# Designing a minibinder against aspartate kinase

The target is a bacterial aspartate kinase, or possibly one domain of it.

Target sequence: MSGKIECGGLTRRENLVLVELRGFAPLAGHRRNVLKRFGDYAIPLCYLTVGWDADDAENLSICLSRADLERAEPLLAMLSTEIAPRRVVTWHPVTILTVYGPHFLERYGLANEFIATLADHRLTVLSICSSVNSVSFVVHERDVETTVHALSERFNWPD

Starting binder: MSESKKLAKEIKEKIGELPDDKEEALRIAREASKNMSFEEVLKVSGFFFMVATSPDEYSEEEKKQAEKFFDVFVEIAKEKAKEEQ

In silico complex, binder last:
Amino acid sequence: MSGKIECGGLTRRENLVLVELRGFAPLAGHRRNVLKRFGDYAIPLCYLTVGWDADDAENLSICLSRADLERAEPLLAMLSTEIAPRRVVTWHPVTILTVYGPHFLERYGLANEFIATLADHRLTVLSICSSVNSVSFVVHERDVETTVHALSERFNWPD
Amino acid sequence: MSESKKLAKEIKEKIGELPDDKEEALRIAREASKNMSFEEVLKVSGFFFMVATSPDEYSEEEKKQAEKFFDVFVEIAKEKAKEEQ
């Protein structure tokens, strides 16, 4: 063994758009409305995070395929005016990198190892989400190969 | 070229730059878009929304103008939606 952390695999989901809606009124139903409207338009979301900040304002981050972007543009424009977030940022093209394997939750600090690795290489992570069996991060497409290389210095996965 | 980008380019060519005064900007945009459908106006607003919110692809001047276009075309889309009812 190389002393690296063993993982079950790495997947990439390329050609995505990350939309961040930041600083909007919580508990006003905005999150539900966003999700309903994307559902009504049959636009799949492949990534979703929700958070609140110190101002008691809600933040929502979503990813969709660039193939759906032209259909999504007018919807996003209208939602932005309805929600009136303090800030909206869109990133494209982005890639979701997912590292998965059994025992991720049971291995305390594993997500920290991913974050530390990326920080040590000064790589920008636009969004991160973890679950019992995986860690997903959103990066600029131009940074994908550098990010995968940095991760491979500490982590192993099957080809 | 996407239809949204084509429509936005045509509108930008008609209008040039929008003024800071929102009422004057709205007047100009209404005239330029008077023959456009609700859907076409929405596509223009969506394109400029993406320009205004994309941090690394456009100059600050381009993003400021895109924000003005987005703001007024969303209002016009709302107006056209009411007319179709």

All structures here are predicted, and each effect on binding is computed from those models rather than measured.

## Ser4 to Lys, Gly46 to Lys and Met50 to Leu

Problem: Is this mutant predicted to retain less affinity than its parent, the best design so far?

Solution: Yes, far less, so the parent stays. The binder's Ser4 makes a backbone hydrogen bond with target Glu70, Gly46 grazes Glu73, Pro74 and Ala77, and Met50 rests against Leu69, Glu73 and Thr90. The mutant has no reliable placement. Lysine may crowd the space at position 46, but the mutations cannot be judged separately here.

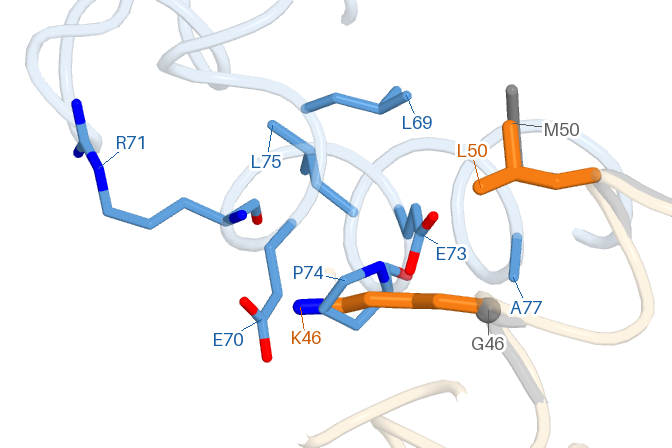
Gly46 to Lys and Met50 to Leu overlaid on the parent's pose near target Glu73, Pro74 and Ala77, with old side chains gray, new ones orange and target residues blue. Here and below, any dashes link polar atoms that lie close in one sampled model; the description keeps to bonds found in a majority of the models.

## Lys78 to Asn

Problem: Would you say Lys78 to Asn pushes predicted affinity up or down?

Solution: Far down, and it is dropped. Lys78 lies against target Met78, whereas the mutant's binding position is uncertain. Asparagine may lack the reach of lysine's hydrocarbon stem, and it generally suits helices less well.

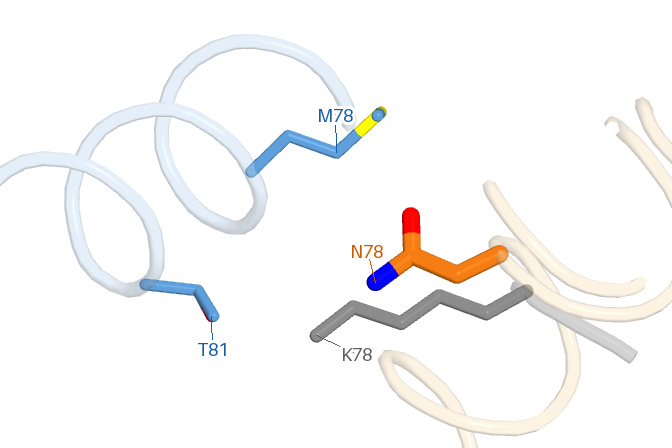
Lys78 to Asn beside target Met78 and Thr81.

## Phe49 to Tyr, Asp56 to Gly and Val74 to Tyr

Problem: Relative to the parent, is this mutant modelled as a tighter or looser binder?

Solution: Much looser, so the parent remains. Phe49 nestles among target Leu76, Ala77, Ser80 and Val88, Asp56 forms a salt bridge with Arg142, and Val74 touches Thr81. Glycine cannot make that bridge, but without a dependable model of the mutant complex, no single mutation can be blamed.

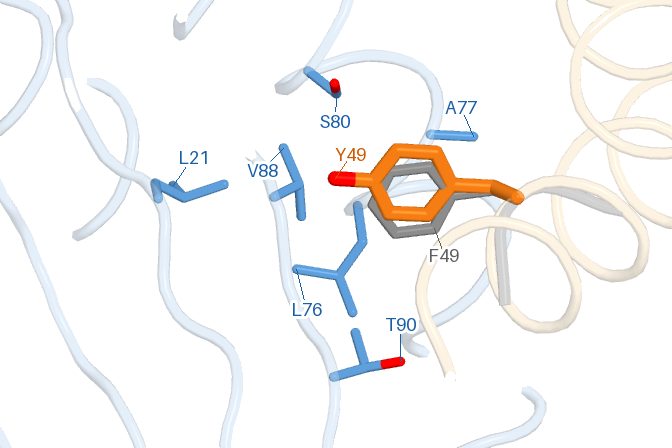
Phe49 to Tyr overlaid on the parent's pose near target Leu76, Ala77, Ser80 and Val88.

## Met50 to Leu

Problem: Does Met50 to Leu alone cost any predicted binding?

Solution: No, binding roughly holds, and the parent is kept. Leucine preserves methionine's contacts with target Leu69 and Thr90 while losing Glu73. Either hydrophobic side chain seems adequate, which casts suspicion on the lysines in the first mutant.

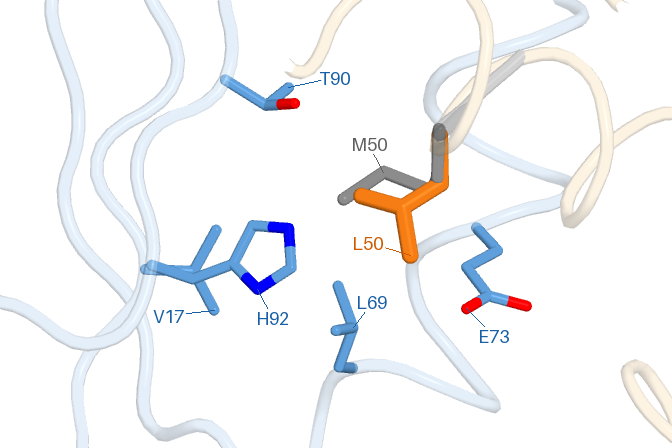
Met50 to Leu near target Leu69, Glu73 and Thr90.

## Thr53 to Asp

Problem: Is the Thr53 to Asp mutant expected to retain less affinity than the parent?

Solution: Yes, much less, so threonine stays. It sits along the target strand of Val88, Val89 and Thr90, hydrogen bonding to Thr90 through both backbone and side chain. The mutant cannot be placed with confidence, perhaps because aspartate brings an unpartnered charge beside the valines.

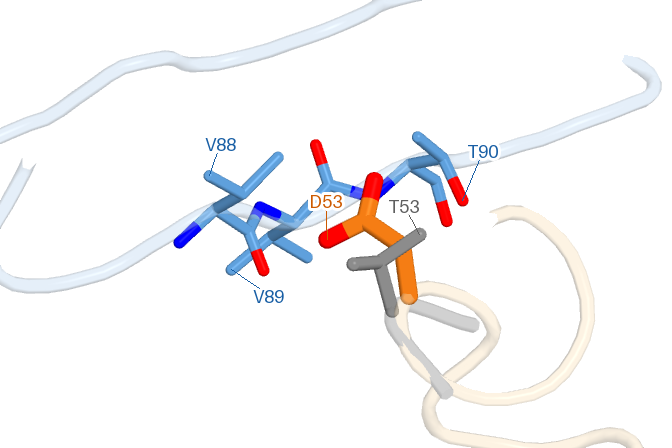
Thr53 to Asp overlaid on the parent's pose beside target Val88, Val89 and Thr90.

## Lys43 to Glu

Problem: In your view, does Lys43 to Glu move computed affinity up or down?

Solution: Down, and it is discarded. Lys43 only brushes target Pro74, so direct contacts do not explain the loss or the mutant's uncertain placement. Repulsion from the target's nearby Glu70 and Glu73 is one possibility.

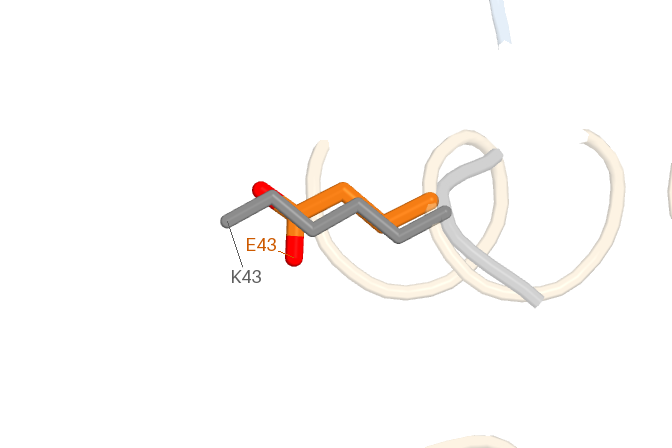
Lys43 to Glu, with no target residue close enough to draw.

## Phe49 to Thr

Problem: Should we expect Phe49 to Thr to make a tighter or looser binder?

Solution: Far looser, so the parent stands. The phenyl ring spans target Leu76, Ala77 and Ser80 on a helix and Val88 on a strand. Small, polar threonine probably leaves that space unfilled, and no convincing complex emerges.

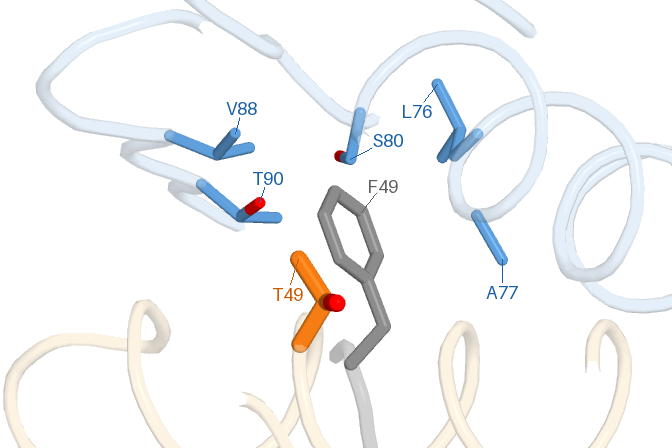
Phe49 to Thr near target Leu76, Ala77, Ser80 and Val88.

## Phe49 to Ile

Problem: Does Phe49 to Ile cost us anything in modelled binding?

Solution: Yes, a great deal, and it is rejected. The mutant finds no trustworthy fit in place of the ring's contacts with target Leu76 and its neighbours. Since isoleucine is nonpolar, hydrophobicity alone seems insufficient.

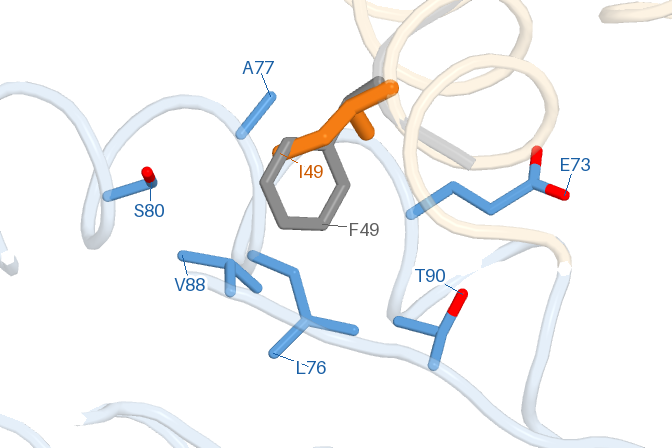
Phe49 to Ile overlaid on the parent's pose near target Leu76, Ala77 and Val88.

## Phe49 to Val

Problem: Does the Phe49 to Val mutant retain less predicted affinity than the parent?

Solution: Yes, far less, so phenylalanine stays. The binding position is again unresolved. Valine, isoleucine and threonine all branch close to the backbone and probably cannot span target Leu76 and Val88 as a broad ring does.

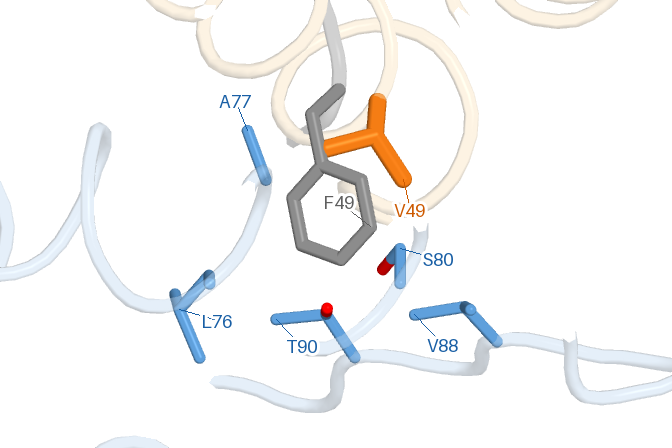
Phe49 to Val near target Leu76, Ser80 and Val88.

## Glu57 to His

Problem: Which way do you think Glu57 to His pushes predicted affinity?

Solution: Up, and this mutant becomes the parent. In a binder loop, Glu57 hardly reaches target His92. Histidine lies against that residue and hydrogen bonds to its backbone and side chain, while binder Ser54 also gains a hydrogen bond to it. A ring offering both a flat face and polar nitrogens seems well suited here.

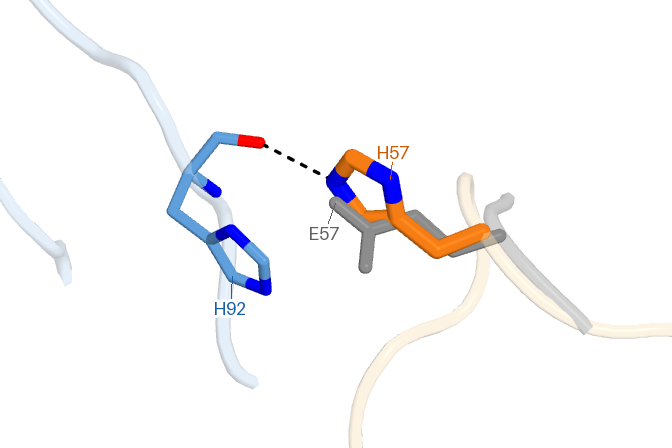
Glu57 to His beside target His92.

## Ser54 to Glu

Problem: Relative to the parent, is Ser54 to Glu computed to bind more tightly or more loosely?

Solution: Much more loosely, so serine stays. Ser54 hydrogen bonds to target Thr90 and His92, whereas glutamate engages only His92. Binder Asp56 also loses target Trp91 and Arg142, and His57 loses its bond to the His92 backbone. The longer, charged side chain probably displaces the loop.

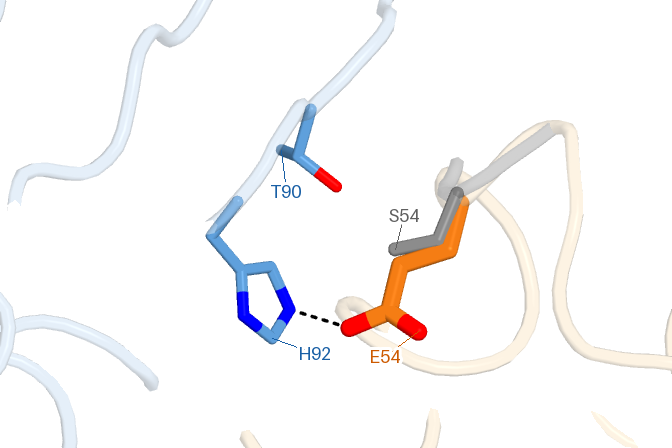
Ser54 to Glu near target Thr90 and His92.

## Lys78 to Thr

Problem: Does Lys78 to Thr carry a cost in predicted binding?

Solution: Yes, a large one, and it is dropped. In this parent Lys78 merely skims target Thr81, and threonine makes no lasting contact. Elsewhere, binder Ser54 loses target His92, Asp56 loses Arg142, and Phe70 loses Thr81. Like asparagine, threonine suits helices less well than lysine, so the damage may be indirect.

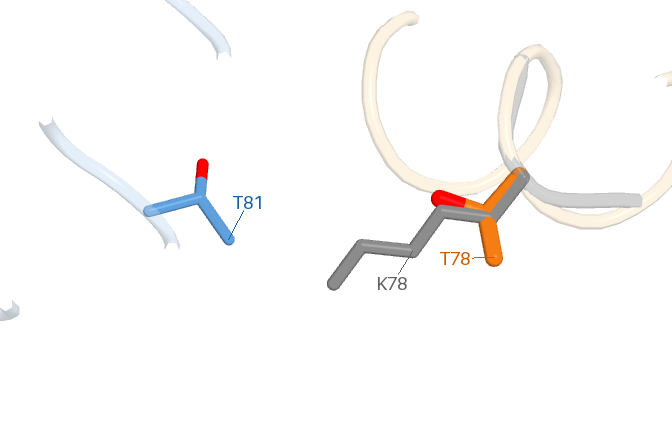
Lys78 to Thr near target Thr81.

## Pro55 to Ala

Problem: Is the Pro55 to Ala mutant modelled to retain less affinity than the parent?

Solution: No, it holds more and becomes the parent. Proline rests on target Val89 and Trp91. Alanine keeps Trp91 and adds a backbone-to-backbone hydrogen bond with Thr90, plausibly through the amide hydrogen that proline lacks. The gain comes even though binder Ser54 loses its bonds to Thr90 and His92, and Asp56 leaves Trp91.

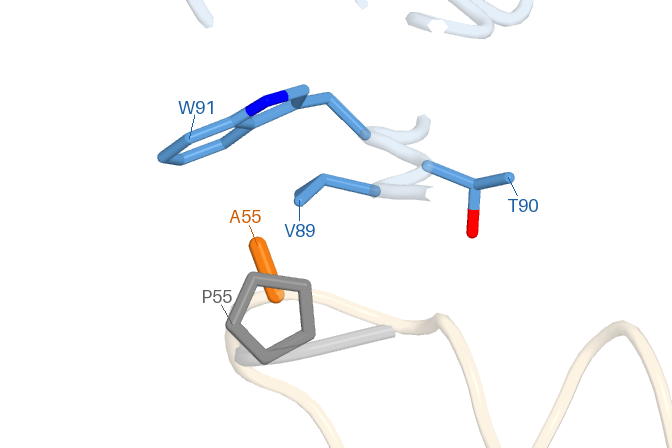
Pro55 to Ala beside target Val89, Thr90 and Trp91.

## Phe49 to Tyr

Problem: Would you expect Phe49 to Tyr, on its own, to push affinity up or down?

Solution: Down in the prediction, so the parent stays. Tyrosine keeps the ring's contacts with target Leu76, Ala77 and Ser80 but loses Val88. Its hydroxyl gains no hydrogen bond to the target and may sit poorly in these largely nonpolar surroundings.

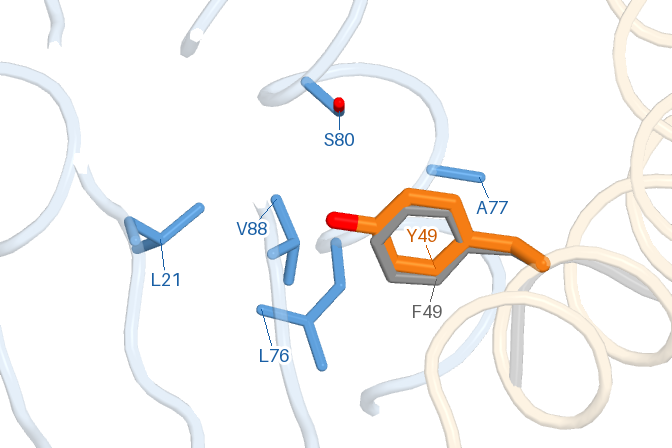
Phe49 to Tyr near target Leu76, Ala77, Ser80 and Val88.

## Ser4 to Asn

Problem: Is the Ser4 to Asn mutant predicted to be a tighter or looser binder than the parent?

Solution: Tighter, and it is carried forward. On the binder's first helix, serine makes a backbone hydrogen bond with target Glu70. Asparagine bonds to both the Glu70 backbone and Glu73, suggesting that its amide suits this acidic edge. Binder Ser2 also meets Glu70 and Asp56 bonds to target His140, while Lys78 leaves Met78.

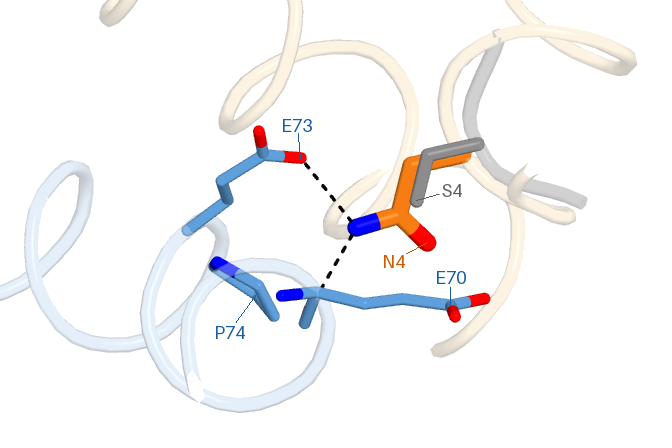
Ser4 to Asn near target Glu70, Glu73 and Pro74.

## Ala55 to Glu

Problem: Does Ala55 to Glu cost anything in computed binding?

Solution: No, binding stays about level, and alanine is kept. Glutamate preserves the Thr90 backbone bond and Trp91 contact on the target, adding a Val89 contact and a salt bridge with Arg87. Surface salt bridges often yield little because both charges already interact well with water, which may apply here.

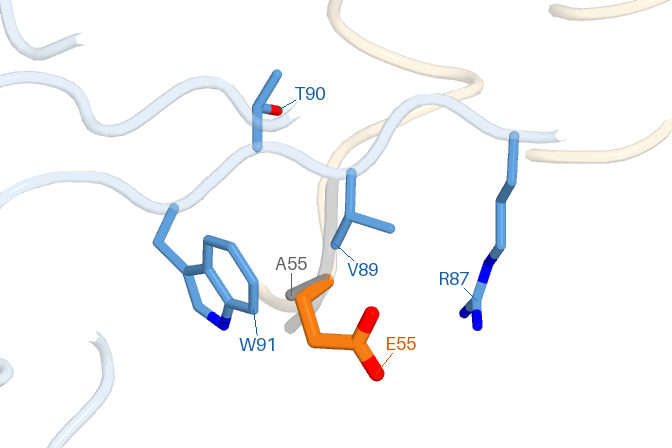
Ala55 to Glu near target Arg87, Val89, Thr90 and Trp91.

## Ser45 to Ala, Phe49 to Trp and Phe70 to His

Problem: Does this mutant retain less predicted affinity than the parent?

Solution: No, it holds more, and all three mutations are adopted. Ala45, like serine, only grazes target Ala77. Trp49 keeps phenylalanine's partners, extends to target Val19 and Thr90, and hydrogen bonds to Ser80. His70 gives up target Thr81 but stays against Ala77 and bonds to its backbone. Binder Met50 gains target His92, while Asp56 loses His140. Fuller packing and new hydrogen bonds could explain the gain, but no mutation can be credited alone.

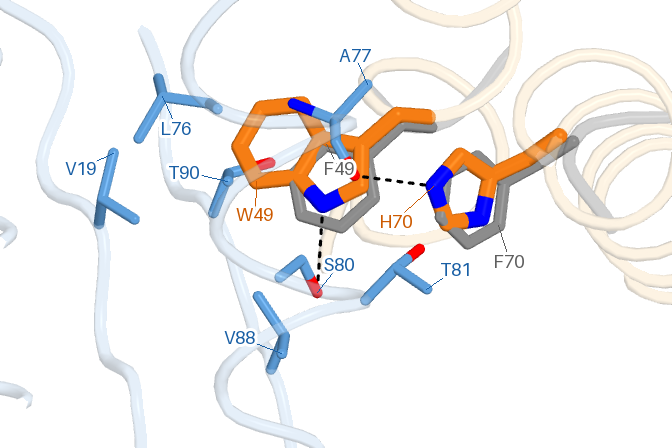
Phe49 to Trp and Phe70 to His near target Val19, Leu76, Ala77, Ser80 and Thr90.

## Leu42 to Val

Problem: What is your view on whether Leu42 to Val moves modelled affinity up or down?

Solution: Neither direction, it seems, so leucine stays. Both side chains rest on target Pro74 and Met78, and the binder's Ala77 now also meets Met78. This patch appears to accept either hydrophobic residue.

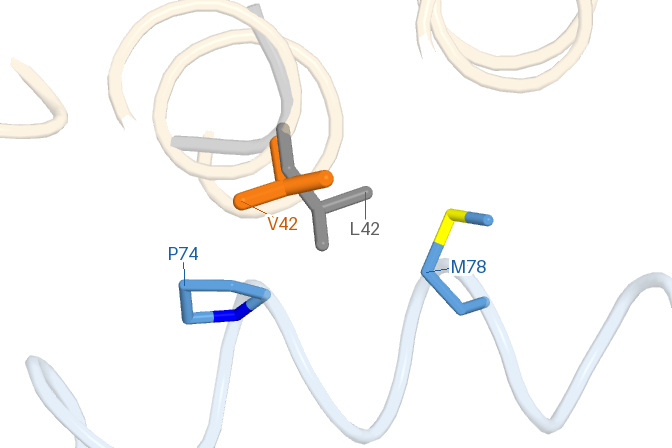
Leu42 to Val beside target Pro74 and Met78.

## The final design

The best design carries Ser4 to Asn, Ser45 to Ala, Phe49 to Trp, Pro55 to Ala, Glu57 to His and Phe70 to His. It is predicted to bind far better than the start, with a confidently modelled interface.

Final binder: MSENKKLAKEIKEKIGELPDDKEEALRIAREASKNMSFEEVLKVAGFFWMVATSADHYSEEEKKQAEKFHDVFVEIAKEKAKEEQ

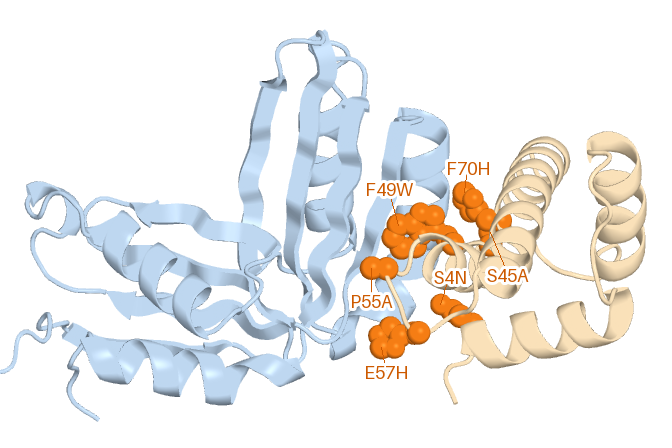
The final complex, with the target pale blue, the binder pale orange and side chains that differ from the start as orange spheres.

## What this target wants

The predictions favor a broad aromatic ring at binder position 49, between the target's Leu76 helix and Val88 strand: phenylalanine, or tryptophan as tested alongside Ala45 and His70. Hydrophobic residues at binder positions 42 and 50 flank it, with some freedom of choice.

Along target Thr90 to His92, the models favor Thr53, a small residue at 54, a free backbone amide at 55 and histidine at 57. At the acidic edge, they prefer Asn4 against target Glu70 and Glu73.

They argue against small branched residues or tyrosine at binder position 49, acidic residues at 43, 53 and 54, and asparagine or threonine in place of Lys78. Lysines at 4 and 46 remain suspect, though neither is tested alone.